Engineer: A tryptophan stands out at this site, with an arginine beside it and a proline just past the end of their helix. The target is a DUF3263 domain-containing protein from Nocardiaceae, and the binder is an antibody Fv.

The target sequence is: MLEFAVRWCPYGGGEPGDILVEFGLTDQDYFTRLSTLLTTRSLATGLDEATLAALRATCQHRLASAYAPR

The starting design is: VH: QVQLPESGPRLVKPSETLSLTCSVSGESINSGYQWWTWIRQHPGKGLEWIGNISTKGITFYSPSLKTRLTISIDTSKNQFYLRLNSATAADTAVYYCARIRQSRPSSRIIQEGMDVWGQGTTVTVSS VL: DIVMTQSPLSLPVTPGEPASISCRSSQSLLSSYGKNYLDWYLQKPGQSPQLLIYLASNRASGVPDRFSGSGSGTYFTLKISRVEAEDVGVYYCMQSLHLLHTFGQGTKVEIK

Co-folded model of the target and the binder:
């Protein structure tokens, strides 16, 4: 999960279809799990603070978009 | 055709900074889903990965070099760079840049890996 | 770091005969979504490395079909069905499952 997030972070964090193909998860479920991992285990990731900040911002954006009215 | 010529000083004195440029020609450095990478090869030895950078400036560094290493990108010049501080004779090597291609999982055509390499530039660290 | 170990380190070959190189990783290279992040590269004498195989078993563009990759998890094999004189050089496996990539030591293939 984390390896995929980092690979695709520069490109919006992954398309919903690609996330479904790779993980069998909805967009919302994937970013919820990723957000939890980044909050509870940030030091264990081995990522620098700039990368962690970019990943957290991506999660926030994607989760906010999932709740937006159409 | 994509080409990745490396350039920079061939001789670096101990304790100085080793600085190299990779110039990307034949495509925009900001196109596609790639990472840009540096690799080196010590005389008579195998390949050693140094680090990667994305177009958004996300970097990954070899743990053995991380404290001395900076990789940066300038998309307006279509270039990315290597800086290795406090050079020693152990940094003498041929330095390569390469493109790491990745494909979307849903893509019909999957091409991944370091599919384009520069020709290499030899850097000697000696007094 | 994931340690990559190649065997053999030196492989003398006779043209027309098969050759096989193995690569072992200290950790599984199989992602949670079923991809093996193992590449093979060839460095011919005096040249830059070139990609042969990506994701364990896929030939890169322009690579002859006498080259094949197989394996999963921690053990991978590159095979050359019939060695040609142009196949001499040093072969490297590389893992990219972790974004801290690592190469094997290399296998030098040379004509007997």
């Amino acid at each position: 999960m984390l390896e995929f997030a980092v690979r695709w972070c520069p490109y919006g964090g992954g398309e919903p279809g690609d996330i479904l193909v790779e993980f069998g998860l909805t967009d919302q479920d994937y970013f919820t799990r990723l957000s939890t991992l980044l909050t509870t285990r940030s030091l264990a990731t081995g990522l620098d603070e700039a990368t962690l900040a970019a990943l957290r911002a991506t999660c926030q954006h994607r989760l906010a978009s999932a709740y937006a009215p159409r | 055709q994509v080409q990745l010529p490396e350039s920079g000083p061939r001789l670096v004195k101990p304790s100085e900074t080793l600085s190299l440029t990779c110039s990307v020609s034949g495509e925009s450095i900001n196109s596609g889903y790639q990472w840009w990478t540096w690799i080196r090869q010590h005389p008579g030895k195998g390949l050693e990965w140094i680090g990667n950078i994305s177009t958004k400036g996300i970097t990954f560094y070899s743990p053995s070099l991380k404290t001395r290493l900076t990789i940066s990108i300038d998309t307006s010049k279509n270039q990315f760079y290597l800086r290795l501080n406090s050079a020693t004779a152990a940094d003498t090597a041929v330095y390569y840049c390469a493109r790491i291609r990745q494909s979307r999982p849903s893509s019909r055509i999957i091409q991944e890996g370091m599919d384009v390499w520069g020709q290499g530039t030899t850097v000697t660290v000696s007094s | 770091d994931i340690v990559m170990t190649q065997s053999p380190l030196s492989l003398p070959v006779t043209p027309g005969e098969p050759a096989s190189i193995s690569c072992r990783s200290s950790q599984s290279l199989l992602s949670s979504y079923g991809k093996n992040y193992l590449d093979w590269y060839l460095q011919k004498p005096g040249q830059s490395p070139q990609l042969l195989i990506y994701l364990a078993s896929n030939r890169a563009s322009g690579v002859p079909d006498r080259f094949s990759g197989s394996g999963s998890g921690t053990y991978f094999t590159l095979k050359i069905s019939r060695v040609e004189a142009e196949d001499v050089g040093v072969y490297y496996c590389m893992q990219s499952l972790h974004l801290l990539h690592t190469f094997g030591q290399g296998t030098k293939v040379e004509i007997k």

Analyst: That is Trp8, with Arg7 and Pro10. Target residues have no prefix, while H: and L: mark the antibody's heavy and light chains, each numbered sequentially. All structures and outcomes here are computed predictions, and real binding may differ.

Engineer: In which direction do H:Gly57 to Asn and H:Phe60 to Val push binding?

Analyst: Upward, as predicted, so the pair enters the baseline, our best design so far. In CDR-H2, H:Phe60 rests against Val6 and Leu47, whereas valine only grazes them and Gly46. Position H:57 makes no lasting contact either way. H:Ile58 now reaches Thr51 and H:Thr59 hydrogen-bonds to Asp48, though L:Lys35 loses its salt bridge to Glu22. Less bulk may let the loop settle closer, but neither mutation is tested alone.

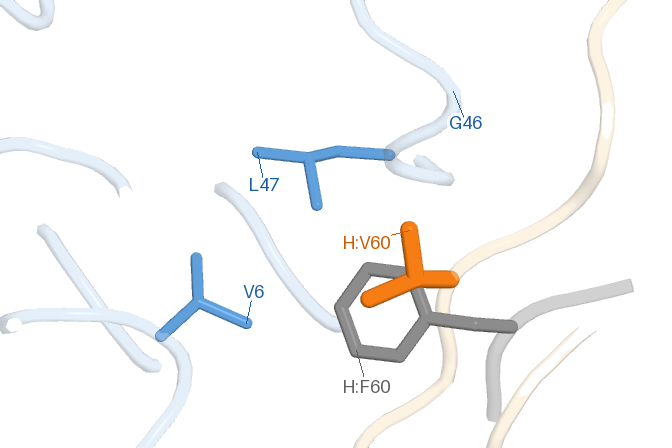
H:Phe60 to Val near Val6, Gly46 and Leu47, with the old side chain gray, the new one orange and target residues blue. Dashes in these pictures mark polar contacts in a single prediction; the text counts only contacts that most of the models share.

Engineer: Do H:Pro105 to Leu and H:Ser106 to Lys give the target a stronger partner?

Analyst: No, a much weaker one is predicted. In CDR-H3, H:Pro105 sits against Phe4, Asp18 and Val21, while H:Ser106 hydrogen-bonds to Asp18 through both backbone and side chain. The variant has no reliable placement. Lysine complements the acid's charge but may be too long to replace serine.

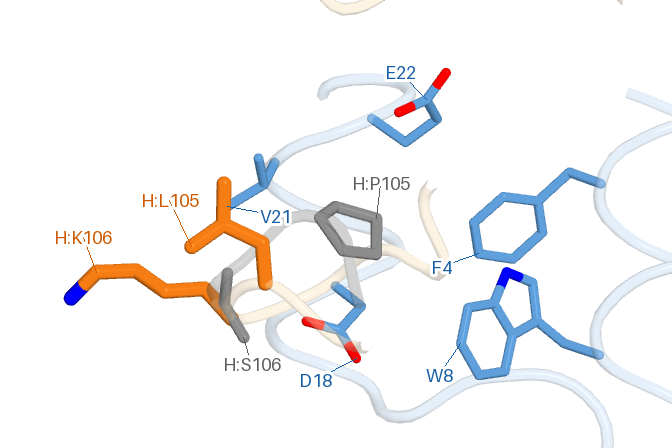
H:Pro105 to Leu and H:Ser106 to Lys, overlaid near Phe4, Asp18 and Val21.

Engineer: Is the interaction likely to be reinforced by H:Gln102 to Val and L:Leu99 to Tyr?

Analyst: No, likely badly undermined, with no dependable pose. H:Gln102 touches Trp8 and hydrogen-bonds to the Arg7 backbone, which valine's side chain cannot do. In CDR-L3, L:Leu99 nestles among Leu2, Glu3, Val6 and Leu47, where tyrosine may be too bulky.

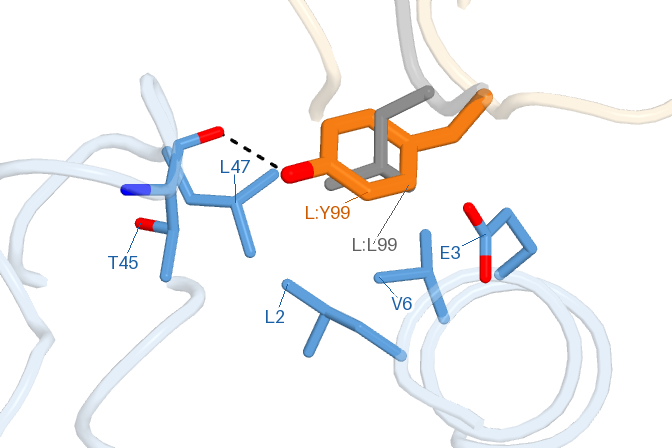
L:Leu99 to Tyr near Leu2, Glu3, Val6 and Leu47.

Engineer: Which way does H:Trp35 to Gln move binding?

Analyst: Sharply downward in the prediction, leaving the pose uncertain. This CDR-H1 tryptophan covers Val6, Arg7 and Pro10 and hydrogen-bonds to the Arg7 backbone. Glutamine can also donate a hydrogen bond, so the broad ring is probably what is missed.

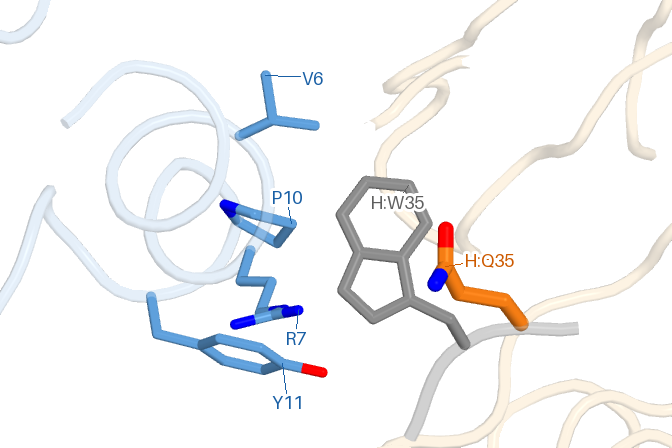
H:Trp35 to Gln near Val6, Arg7 and Pro10.

Engineer: Does H:Pro105 to Ser make a stronger partner than the baseline?

Analyst: No, it is predicted to be far weaker, with no settled placement. This isolates the proline. Serine offers less nonpolar surface to Phe4 and Val21 and frees the backbone, perhaps unsettling the loop over Asp18.

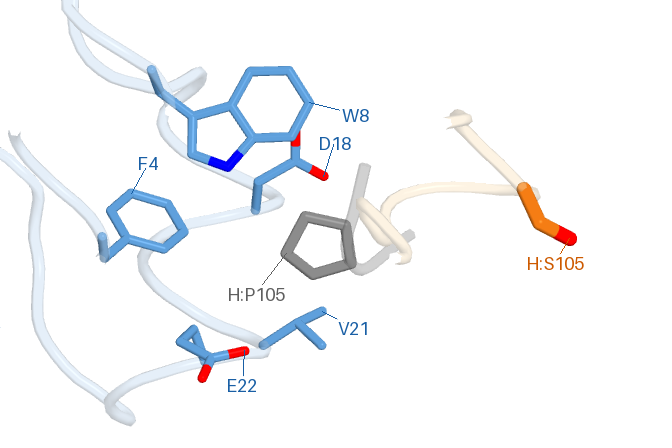
H:Pro105 to Ser, overlaid near Phe4, Asp18 and Val21.

Engineer: Are H:Lys56 to Met and H:Val60 to Ser likely to reinforce the interaction?

Analyst: No, they likely weaken it. H:Lys56 lies against Pro10, while methionine only brushes Pro10 and Tyr11. Serine gives up valine's light touch on Val6, Gly46 and Leu47. H:Trp35 also loses Arg7 and H:Ile58 loses Thr51, apparently outweighing new contacts elsewhere with Arg7 and Phe4.

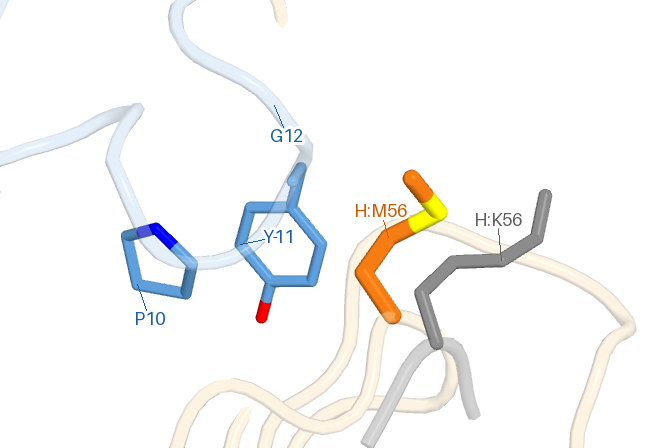
H:Lys56 to Met, overlaid near Pro10, Tyr11 and Gly12.

Engineer: Where do H:Ile58 to Leu and H:Ser103 to Leu take binding?

Analyst: Far downward, by prediction, and the pose becomes unreliable. H:Ile58 fits against Cys9, Pro10 and Thr51, while H:Ser103 only skims Trp8. Leucine's different branching could spoil the first fit, or its bulk could crowd the second position.

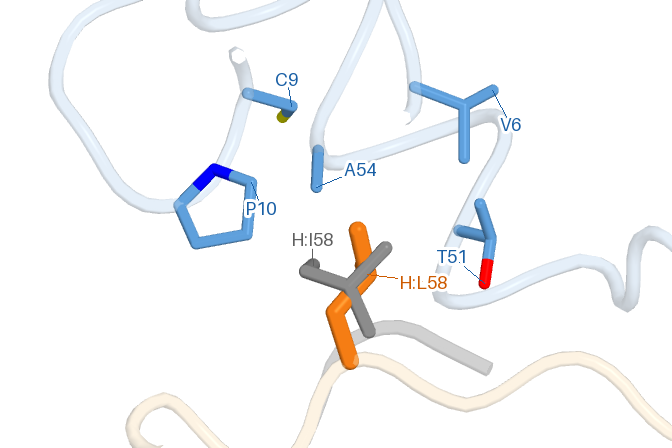
H:Ile58 to Leu near Cys9, Pro10 and Thr51.

Engineer: Does the target get a stronger partner from H:Pro105 to Gly and L:His98 to Gln?

Analyst: No, a much weaker one is expected, with no clear placement. Glycine removes the ring that meets Phe4, Asp18 and Val21 and adds flexibility. L:His98 hardly reaches Glu3, so the proline is the likelier cause.

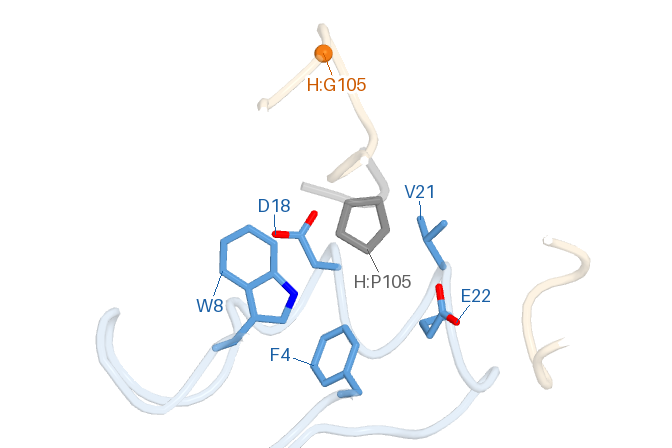
H:Pro105 to Gly, overlaid near Phe4, Asp18 and Val21.

Engineer: Is H:Ser54 to Trp likely to reinforce the interaction?

Analyst: Yes, likely reinforced, and it joins the baseline. In CDR-H2, serine touches only Pro10, while tryptophan spans Val6, Arg7 and Pro10, probably burying more nonpolar surface. H:Trp35 gives up Val6 and its hydrogen bond to Arg7. H:Lys56 gains a bond to the Pro10 backbone, and the H:Gly32 backbone takes over from H:Gln34 in bonding to Tyr11.

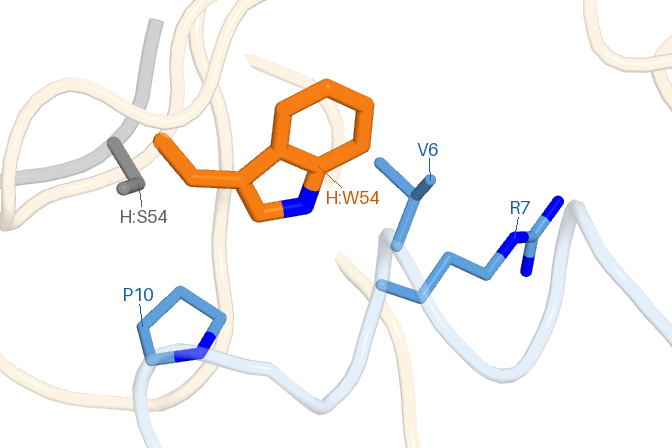
H:Ser54 to Trp near Val6, Arg7 and Pro10.

Engineer: In which direction do H:Ser103 to Phe and L:Leu99 to Arg push binding?

Analyst: Steeply downward in the prediction, without a trustworthy pose. H:Ser103 has no stable contact to lose, though phenylalanine may crowd its loop. Arginine might pair with Glu3, but it brings charge to the greasy patch of Leu2, Val6 and Leu47.

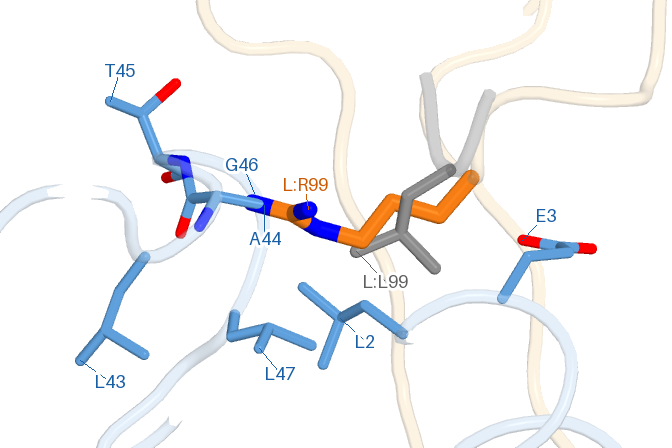
L:Leu99 to Arg, overlaid near Leu2, Glu3 and Leu47.

Engineer: Do H:Tyr33 to Val and L:Tyr33 to His make a stronger partner?

Analyst: No, a far weaker one is predicted, and its placement is unresolved. H:Tyr33 leans on Trp8 and Tyr11. L:Tyr33 covers Val21, Glu22 and Phe23 and hydrogen-bonds to the Gly24 backbone. Both replacements are smaller, so either could leave surface uncovered.

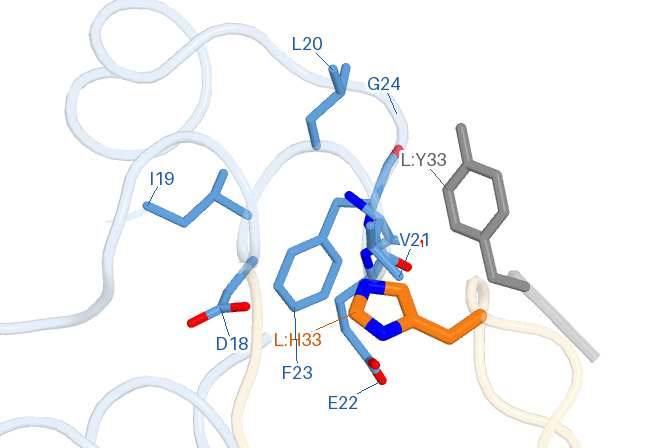
L:Tyr33 to His, overlaid near Val21, Glu22, Phe23 and Gly24.

Engineer: Are L:Ser31 to Arg and L:Leu100 to Thr likely to strengthen the interaction?

Analyst: No, they likely undermine it severely. Neither residue at L:31 holds a contact, and threonine grazes Thr45 and Gly46 just as leucine does. L:Tyr33 loses Glu22, and L:Ser32 shifts its hydrogen bond from that residue's backbone to its side chain. These small changes do not explain so large a drop.

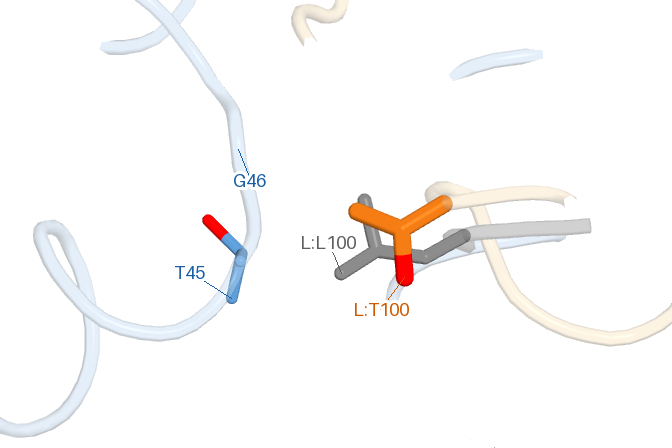
L:Leu100 to Thr near Thr45 and Gly46.

Engineer: Which way do L:Ser96 to Asp and L:Leu99 to Phe send binding?

Analyst: Far downward, as modelled, with no credible pose. L:Ser96 sits at the edge of Glu3, which could repel aspartate. Phenylalanine stays hydrophobic, but its flat ring may not fit among Leu2, Val6 and Leu47.

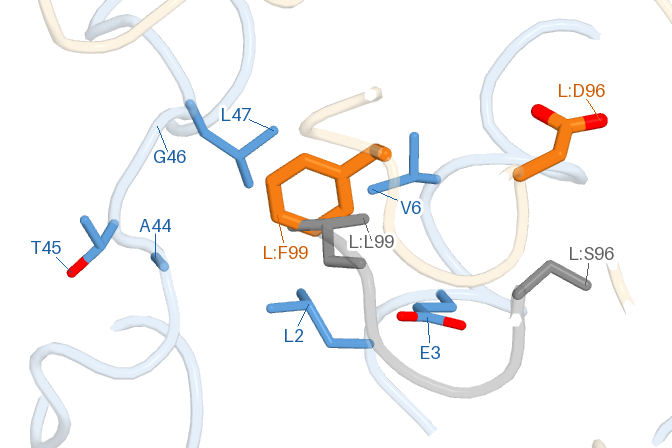
L:Leu99 to Phe and L:Ser96 to Asp near Leu2, Glu3, Val6 and Leu47.

Engineer: Do H:Gly32 to Asp and L:Leu99 to Met offer the target a stronger partner?

Analyst: No, a much weaker one is expected, and the pose is doubtful. A side chain at H:32 may disturb its backbone bond to Tyr11. Methionine lacks leucine's branched shape against Leu2, Val6 and Leu47, but either mutation could be responsible.

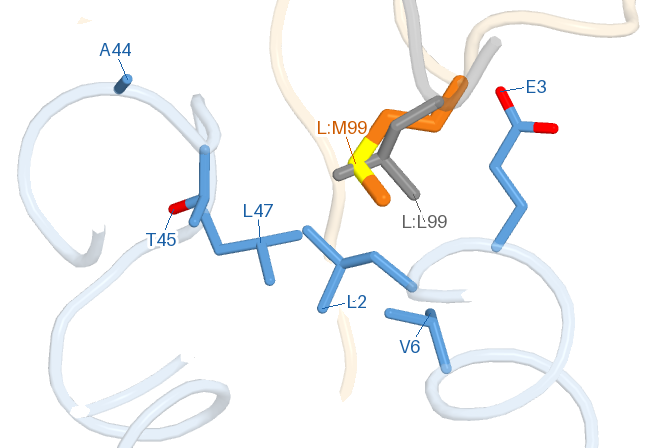
L:Leu99 to Met near Leu2, Val6 and Leu47.

Engineer: Is the interaction likely to be reinforced by H:Asn57 to Asp and H:Pro105 to Tyr?

Analyst: No, likely greatly weakened, with no firm placement. H:Asn57 only brushes Thr51, and H:Pro105 has no persistent contact in this baseline. Contacts explain little, though the result fits a role for proline in shaping the loop.

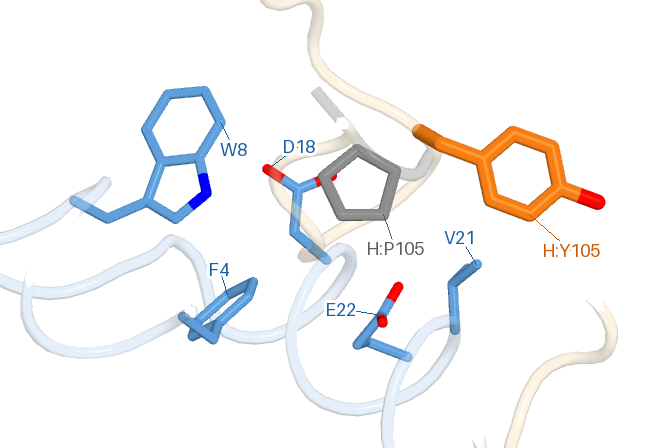
H:Pro105 to Tyr, overlaid near Phe4, Asp18 and Val21.

Engineer: In which direction does H:Ser107 to Gly push binding?

Analyst: Sharply downward in the prediction, and the pose becomes uncertain. This serine has no steady hold on the target, so lost contacts cannot account for it. Glycine may make CDR-H3 too flexible.

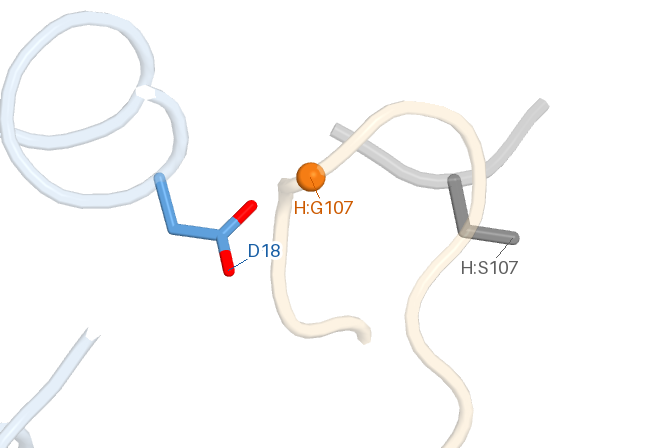
H:Ser107 to Gly, overlaid near Asp18.

Engineer: Do H:Arg104 to Lys and H:Ile110 to His give the target a stronger partner?

Analyst: Yes, a stronger one is predicted, and both are kept. H:Arg104 rests on Trp8 and forms a salt bridge with Asp18. Lysine stays positive and lies against both, without that bridge. Neither residue at H:110 makes lasting contact, so the source of the gain is unclear.

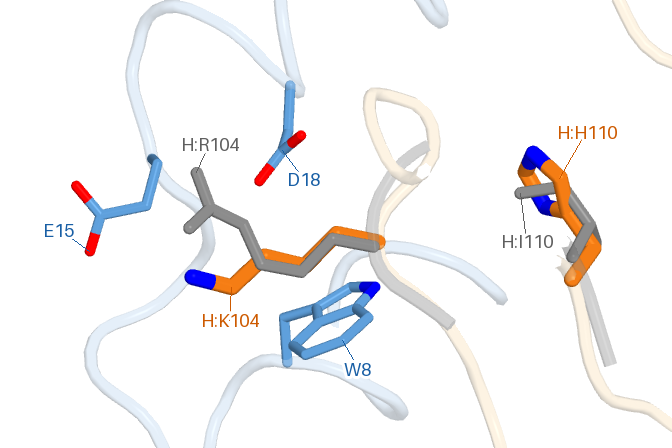
H:Arg104 to Lys and H:Ile110 to His, shown with Trp8, Glu15 and Asp18.

Engineer: Which design comes out best overall?

Analyst: That last one, carrying H:Trp54, H:Asn57, H:Val60, H:Lys104 and H:His110. Its predicted binding is far better than the start's, with moderate confidence in the interface.

Its sequence is: VH: QVQLPESGPRLVKPSETLSLTCSVSGESINSGYQWWTWIRQHPGKGLEWIGNIWTKNITVYSPSLKTRLTISIDTSKNQFYLRLNSATAADTAVYYCARIRQSKPSSRIHQEGMDVWGQGTTVTVSS VL: DIVMTQSPLSLPVTPGEPASISCRSSQSLLSSYGKNYLDWYLQKPGQSPQLLIYLASNRASGVPDRFSGSGSGTYFTLKISRVEAEDVGVYYCMQSLHLLHTFGQGTKVEIK

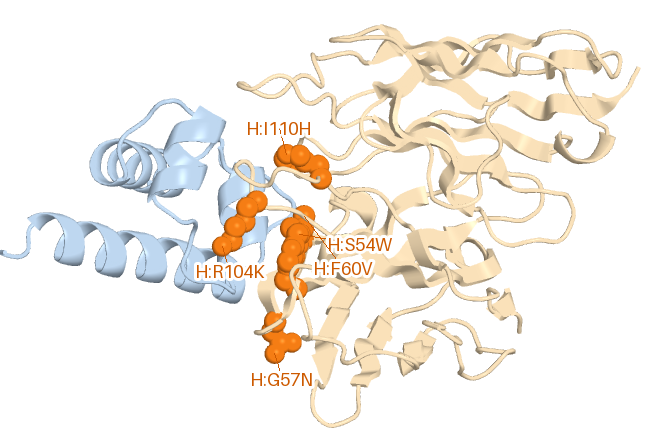
The final complex, with the target pale blue, the binder pale orange and side chains that differ from the start as orange spheres.

Engineer: What does this target want from a binder?

Analyst: The predictions favor broad aromatic cover over Val6, Arg7 and Pro10, from H:Trp54 and H:Trp35, each supported by a single mutation. They also favor proline at H:105, near Phe4 and Val21, and serine over glycine at H:107.

With less certainty, since these change only in pairs, they favor tyrosines at H:33 and L:33, glutamine at H:102 for the Arg7 backbone, and H:Lys104 and H:Ser106 facing Asp18. Branched hydrophobic residues appear to suit the other patches: H:Ile58 at Cys9 and Pro10, H:Val60 at Gly46, and L:Leu99 among Leu2, Val6 and Leu47.

They argue against loosening CDR-H3 or shrinking the aromatics on Arg7, Trp8 and Pro10, and more tentatively against enlarging H:Ser103 or replacing L:Leu99.